A phenylalanine projects from a helix near the C-terminus of the target, a CBS domain-containing protein from Hyphomicrobiales. The site around it mixes leucines, isoleucines and a tryptophan with charged residues, basic toward one end and acidic toward the other. The binder is an 80-residue helical miniprotein. All structures and outcomes described here are computed predictions, and none rests on a binding measurement.

The target sequence is: MRIEKLYPMTSARLMMIDVAATLQVAALTLSNPGIGLAVVRGQGGKAAGVLSKSDLIRHMTDGEQEASVESLMSRNIVSCSPADELQTAWQVMVDNRVQNMPVLDADARPLGVLDIRDALKVLFEQEQLQEHMLANYIAGIGY

The starting binder sequence is: SVTVEQAEAILAEAKRLARELPDEELVEGLKVLPGRLKQMIENNGDDLEVIVILKEALDFRFRERKGARRRVHRARRRRQ

A model of the two together, with the target as the first chain:
Amino acid sequence: MRIEKLYPMTSARLMMIDVAATLQVAALTLSNPGIGLAVVRGQGGKAAGVLSKSDLIRHMTDGEQEASVESLMSRNIVSCSPADELQTAWQVMVDNRVQNMPVLDADARPLGVLDIRDALKVLFEQEQLQEHMLANYIAGIGY
Amino acid sequence: SVTVEQAEAILAEAKRLARELPDEELVEGLKVLPGRLKQMIENNGDDLEVIVILKEALDFRFRERKGARRRVHRARRRRQ
Repeated sequence: MRIEKLYPMTSARLMMIDVAATLQVAALTLSNPGIGLAVVRGQGGKAAGVLSKSDLIRHMTDGEQEASVESLMSRNIVSCSPADELQTAWQVMVDNRVQNMPVLDADARPLGVLDIRDALKVLFEQEQLQEHMLANYIAGIGY
Repeated sequence: SVTVEQAEAILAEAKRLARELPDEELVEGLKVLPGRLKQMIENNGDDLEVIVILKEALDFRFRERKGARRRVHRARRRRQ
């Protein structure tokens, strides 16, 4: 199953923060239920980085005085595209130890966020469907 | 939320059933695990370790039932 088939689940998880935004705006954005990651937009509306709740919590315990969205964000974006296979995206998230992964278009513009819990649910549903189809194919030989 | 222990327990149960049931019963015996897995997936927290174990349980169940169905199919064909 391609990631694009998860719409609107992935778009519903998308929260964006401008790179010039304050940390107060970022904290407010990340306080929304079900949102674990914000995509930081830079020039041209392109993804410049990502910022998680954990990033903000570490900053608050760190005590740095002049932190900004830009200074706290991760510039190494672990992402996927609409054309990617969900199983491949699953493995990328596990290998990189991320629970949320931006879905970006060819121009690096954010389309959504893949949550690993949603990916697991969809993979479960996909395997049940494949199992049902296999059972129907074999059913002519008896149960 | 779902704990590591709960996730490990469902994987262990699937493995126990795969050891204990003949193929025809294994197809039926593992049938109830999707409901339990679904509930755990829907109620899991943010623990990546739990999520990975649930995926392992899902994959194990699918492989075992698929294998059991194929063996039952081959056995019935040889009897004809």

In the starting model, the binder's second helix covers that phenylalanine, Phe124, while its third helix runs along the site from target Arg97 to the C-terminus. Each round applies one or more swaps to the baseline, the best design up to that point.

Round 1 makes the swap L48Q, which is predicted to weaken binding greatly. Binder Leu48, early in the third helix, rests against target Arg97 and Ile116, and with glutamine there the binder cannot be placed reliably. A polar amide probably makes a poor partner for the isoleucine and the hydrocarbon stem of the arginine. Leu48 stays.

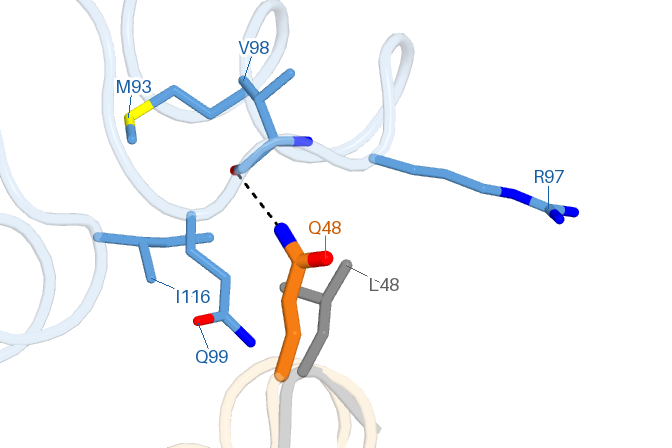
L48Q beside target Arg97, Gln99 and Ile116, with the old side chain in gray, the new one in orange and target residues in blue. These views use one predicted model apiece and draw its polar contacts as dashes; the text goes by what most predictions agree on, which may be fewer bonds.

In round 2, E28P leaves predicted affinity about the same. Neither glutamate nor proline at this second-helix position holds a contact with the target. Elsewhere, binder Arg61 gains a salt bridge to target Glu127, while some packing on target Ala135 and Ile141 lapses. The swap is not retained.

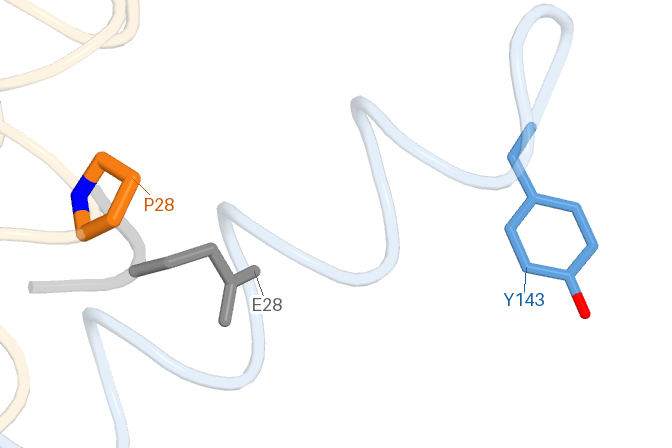
E28P, shown with target Tyr143.

Round 3 pairs L48V with F62E, and the modelled interface deteriorates sharply. No dependable binding geometry remains. Valine shortens the side chain that meets target Arg97 and Ile116. Glutamate replaces a third-helix ring lying against target Glu127, Gln130 and Glu131, putting negative charge beside acids. Either could be responsible, and both are dropped.

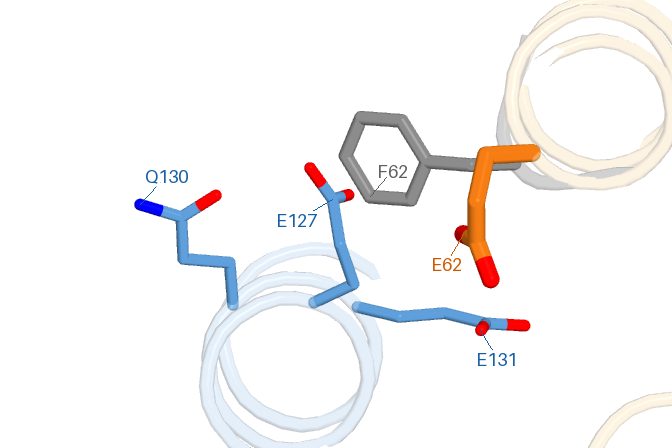
F62E among target Glu127, Gln130 and Glu131.

Round 4 tests L48F, which is predicted to strengthen binding. Phenylalanine keeps the contacts with target Arg97 and Ile116 and extends to Val98 and Gln99. Binder Pro34 also reaches target Gln128, while binder Val52 leaves target Val94. The broad nonpolar ring plausibly fills the space beside the target loop better than leucine does. This variant becomes the baseline.

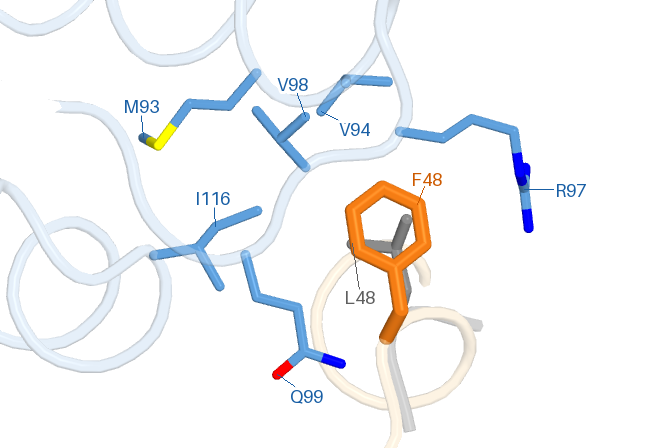
L48F next to target Arg97, Val98, Gln99 and Ile116.

With F48L, K55R and D59P in round 5, predicted binding is much weaker. The model finds no trustworthy arrangement of the two chains. In the baseline, binder Lys55 lies across target Trp90, Leu120 and Leu123, and binder Asp59 sits near the like-charged target Glu127. The return to Leu48 seems insufficient to explain the loss, since the starting design accommodates it. Proline may disrupt the middle of the third helix, or the bulkier arginine may fit poorly. All three swaps are discarded.

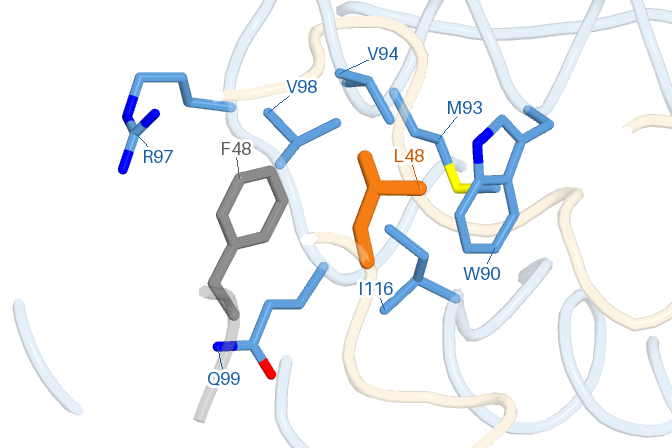
F48L near target Arg97, Gln99 and Ile116, with the variant superimposed on the earlier design's pose.

Round 6 combines I10L, N44M and R70I, and predicted affinity increases. Asn44, in the binder loop before the third helix, only grazes target Arg117, whereas methionine settles against Arg117, Leu120 and Lys121. Its flexible nonpolar chain suits the leucine and the stems of the basic residues. Binder Leu37 and Leu58 gain contacts with target Phe124 and Leu123, respectively, although binder Pro34 leaves Phe124 and binder Asp46 loses a salt bridge to Arg117. Positions 10 and 70, in the first and third helices, make no lasting target contact, so Met44 is the likeliest contributor, though it is not tested alone. All three swaps enter the baseline.

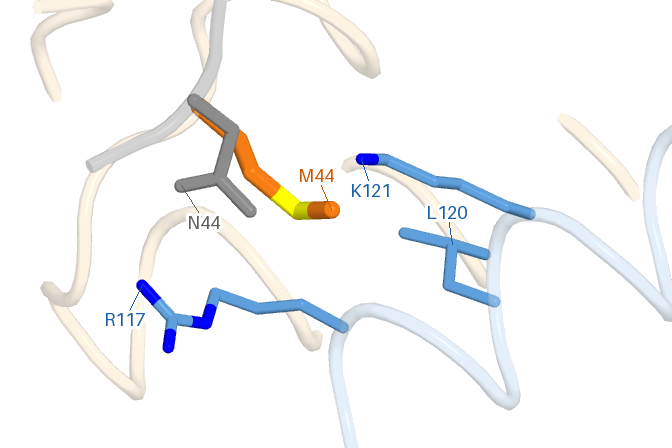
N44M alongside target Arg117, Leu120 and Lys121.

Round 7 introduces R76M, with little effect on predicted binding. In this baseline, position 76 near the binder's C-terminus has no stable target partner, and methionine finds none either. Binder His73 picks up target Ile141 without evident benefit, and Arg76 stays.

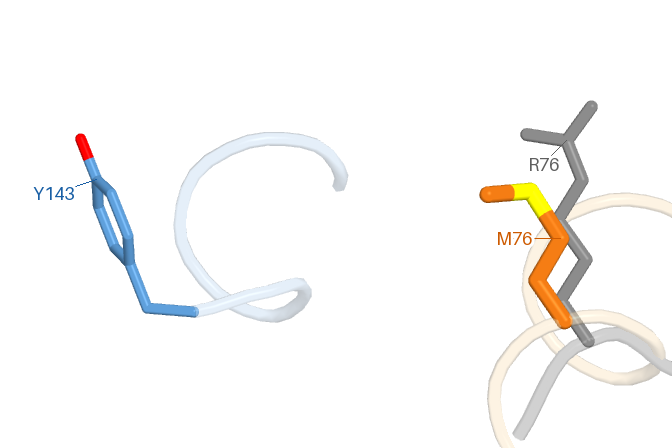
R76M, shown with target Tyr143.

After D59L and K66M in round 8, the modelled interface is about as good as before. Leucine removes a negative charge near target Glu127 but forms no persistent contact. Further along the third helix, methionine keeps lysine's contact with target Leu134 and adds Glu131. Binder Arg69, however, loses target Leu134 and Ile138, which may offset any gain. Neither swap is kept.

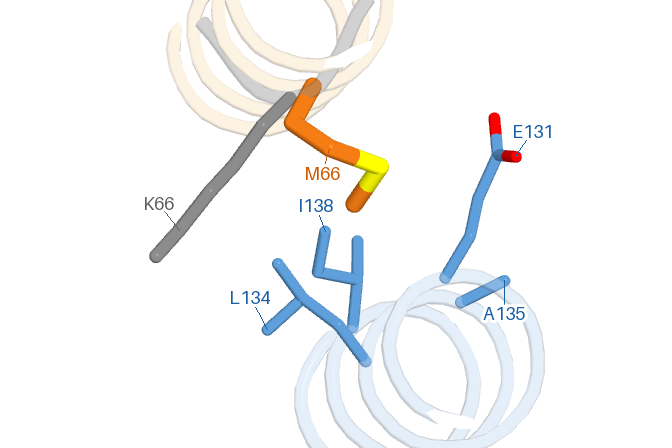
K66M with target Glu131, Leu134, Ala135 and Ile138.

Round 9 makes the swap R77T, and predicted affinity is essentially unchanged. Neither side chain engages the target from this far end of the third helix, so the baseline stands.

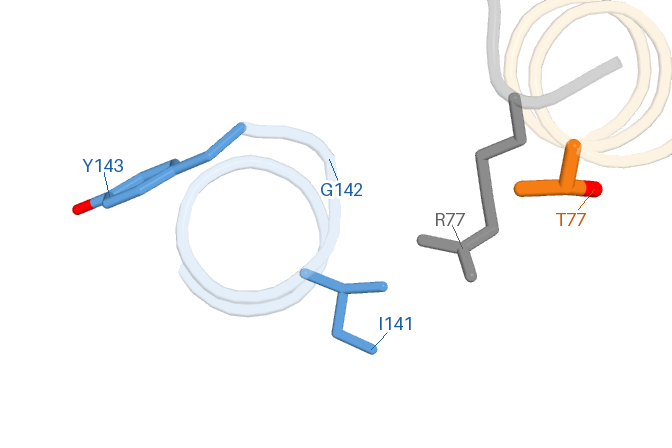
R77T, shown with target Ile141, Gly142 and Tyr143.

In round 10, F62H also leaves predicted binding roughly level. Histidine retains the contact with target Glu127 but gives up Gln130 and Glu131. A smaller, more polar ring apparently suffices on this polar stretch, though it brings no advantage, and Phe62 remains.

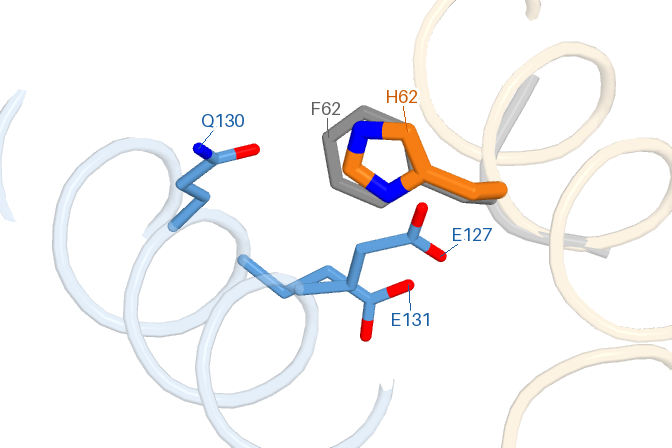
F62H facing target Glu127, Gln130 and Glu131.

Round 11 brings together L58P, F62M and R65Y, which are predicted to impair binding severely. The binder no longer adopts a credible bound position. In the baseline, its Leu58 touches target Leu123, Phe124 and Glu127, its Phe62 covers the adjacent acidic stretch, and its Arg65 forms a salt bridge with target Glu131. Proline, lacking the backbone hydrogen that a helix needs, is a plausible cause, but the ring and the salt bridge disappear at the same time. The set is rejected.

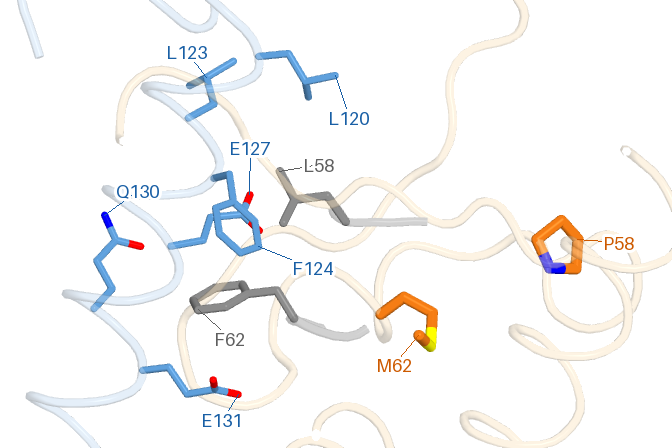
L58P and F62M near target Leu123, Phe124, Glu127 and Glu131, with the variant overlaid on the earlier design's pose.

Round 12 applies L58M and R69M, and the modelled interface improves. Binder Met58 keeps target Leu123 and Phe124 and exchanges Glu127 for Leu120, giving it more uniformly hydrophobic surroundings. Binder Met69 meets the same target residues as arginine, Leu134, Ala135 and Ile138, without bringing charge to that nonpolar patch. Binder Phe62 meanwhile trades target Gln130 for Phe124 and Gln128. Better hydrophobic matching at either swapped position could explain the result, and both methionines are carried forward.

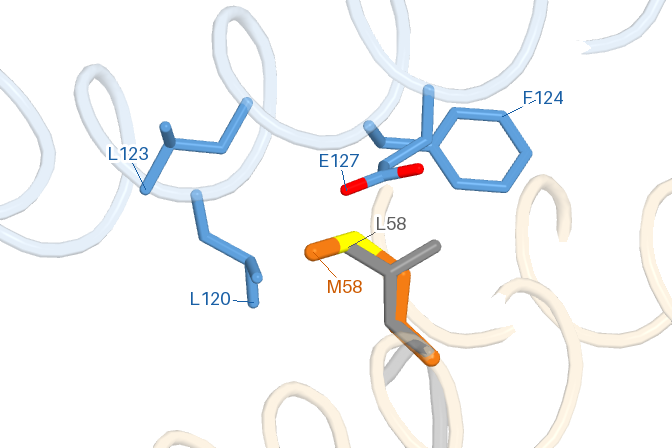
L58M among target Leu120, Leu123, Phe124 and Glu127.

With I41K and F48R in round 13, predicted affinity decreases. Lysine in the second helix still touches target Lys121 and Phe124 but loses isoleucine's contact with Leu120. Arginine at binder position 48 loses target Ile116 and sits close to the positive Arg97. Both swaps trade hydrophobic packing for positive charge at the basic end of the site, so both may contribute. Neither is adopted.

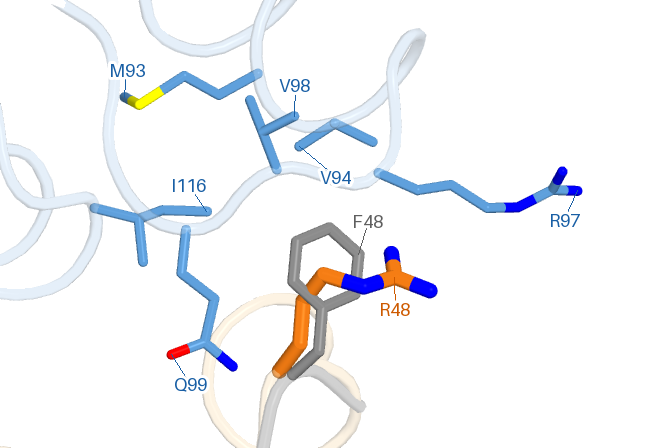
F48R beside target Arg97, Gln99 and Ile116.

Round 14 tries G35S, M58V and R61L, with no appreciable change in predicted binding. Position 35, in the second helix, stays out of contact. Valine holds target Phe124 and touches Glu127 but loses Leu120 and Leu123, while leucine at position 61 forfeits a salt bridge to target Glu131. New contacts from binder Lys55 and Lys66, including a hydrogen bond from the latter to target Gln130, may compensate. The baseline is retained.

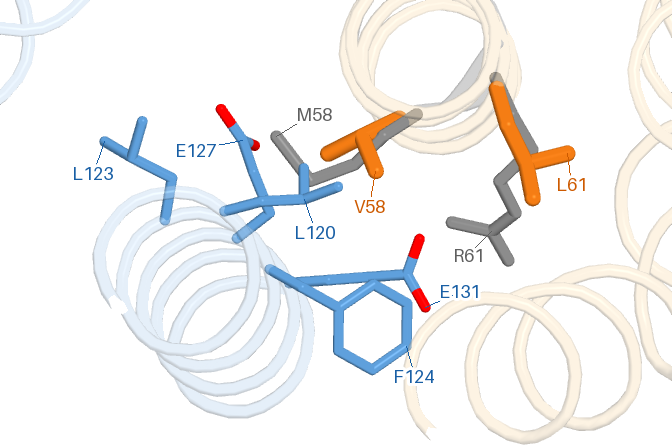
M58V and R61L with target Leu120, Leu123, Phe124, Glu127 and Glu131.

In round 15, K38I, I41L and D46T leave predicted affinity much as it is. Binder positions 38 and 41 still cover target Phe124, and Leu41 keeps target Leu120 while releasing Lys121. The loop's hydrogen bond to target Gln99 persists, presumably because position 46 makes it through the backbone. These swaps are not carried forward.

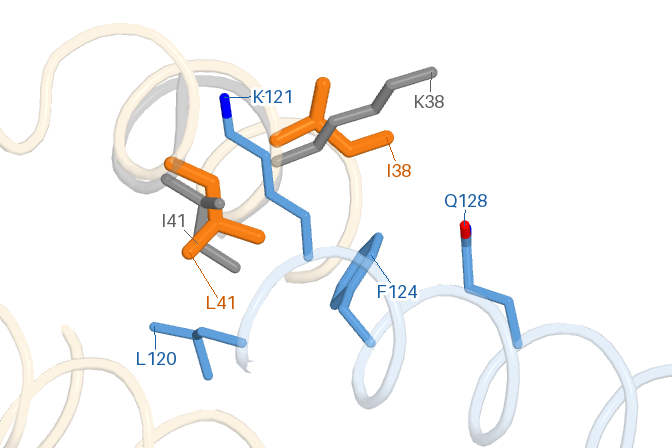
I41L and K38I around target Leu120, Lys121, Phe124 and Gln128.

Round 16 combines M44F, R61I and H73R, and predicted binding is weaker. Binder Met44 touches target Arg117 and Leu120 in this baseline, whereas phenylalanine meets only Arg117. Isoleucine loses the salt bridge to target Glu131, and arginine preserves histidine's contact with target Ile138. Binder Ile51 and Met69 also lose some packing. Because round 14 tolerates losing the same salt bridge, a poorer fit of the rigid ring at position 44 is a reasonable but unproven explanation. The swaps are set aside.

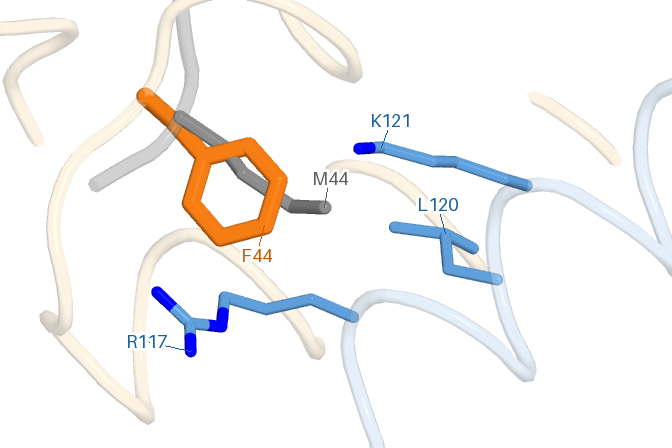
M44F against target Arg117, Leu120 and Lys121.

The best design overall is the round 12 variant, which carries I10L, N44M, L48F, L58M, R69M and R70I. Its interface is modelled with confidence, and its predicted binding is much stronger than that of the starting design.

Its sequence is: SVTVEQAEALLAEAKRLARELPDEELVEGLKVLPGRLKQMIENMGDDFEVIVILKEAMDFRFRERKGAMIRVHRARRRRQ

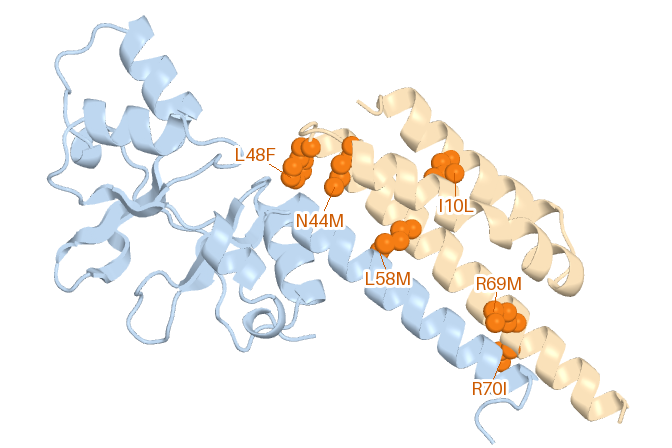
The whole final complex, with the target in pale blue, the binder in pale orange and side chains that differ from the start as orange spheres.

Against this target, the predictions favor nonpolar side chains along the length of the site. The clearest preference is for phenylalanine at binder position 48, against target Ile116 and the Arg97 loop. Swaps made in groups also support methionine at position 44 beside target Arg117 and Leu120, at 58 against Leu120, Leu123 and Phe124, and at 69 over Leu134, Ala135 and Ile138. Binder positions 34, 37, 38 and 41 cover target Phe124, with isoleucine or leucine suitable at 41, while binder Ile51 and Lys55 lie on target Trp90.

At the acidic end, the models accept phenylalanine or histidine at binder position 62, and binder Arg61 and Arg65 pair with target Glu131, although Arg61 appears replaceable. The swaps at positions 28, 76 and 77, which lack stable target contacts, bring no predicted gain. The predictions argue against a polar side chain at position 48 and, less directly, against positive charge at 41, negative charge at 62, a bulky ring at 44 and proline within the contacting stretch of the third helix.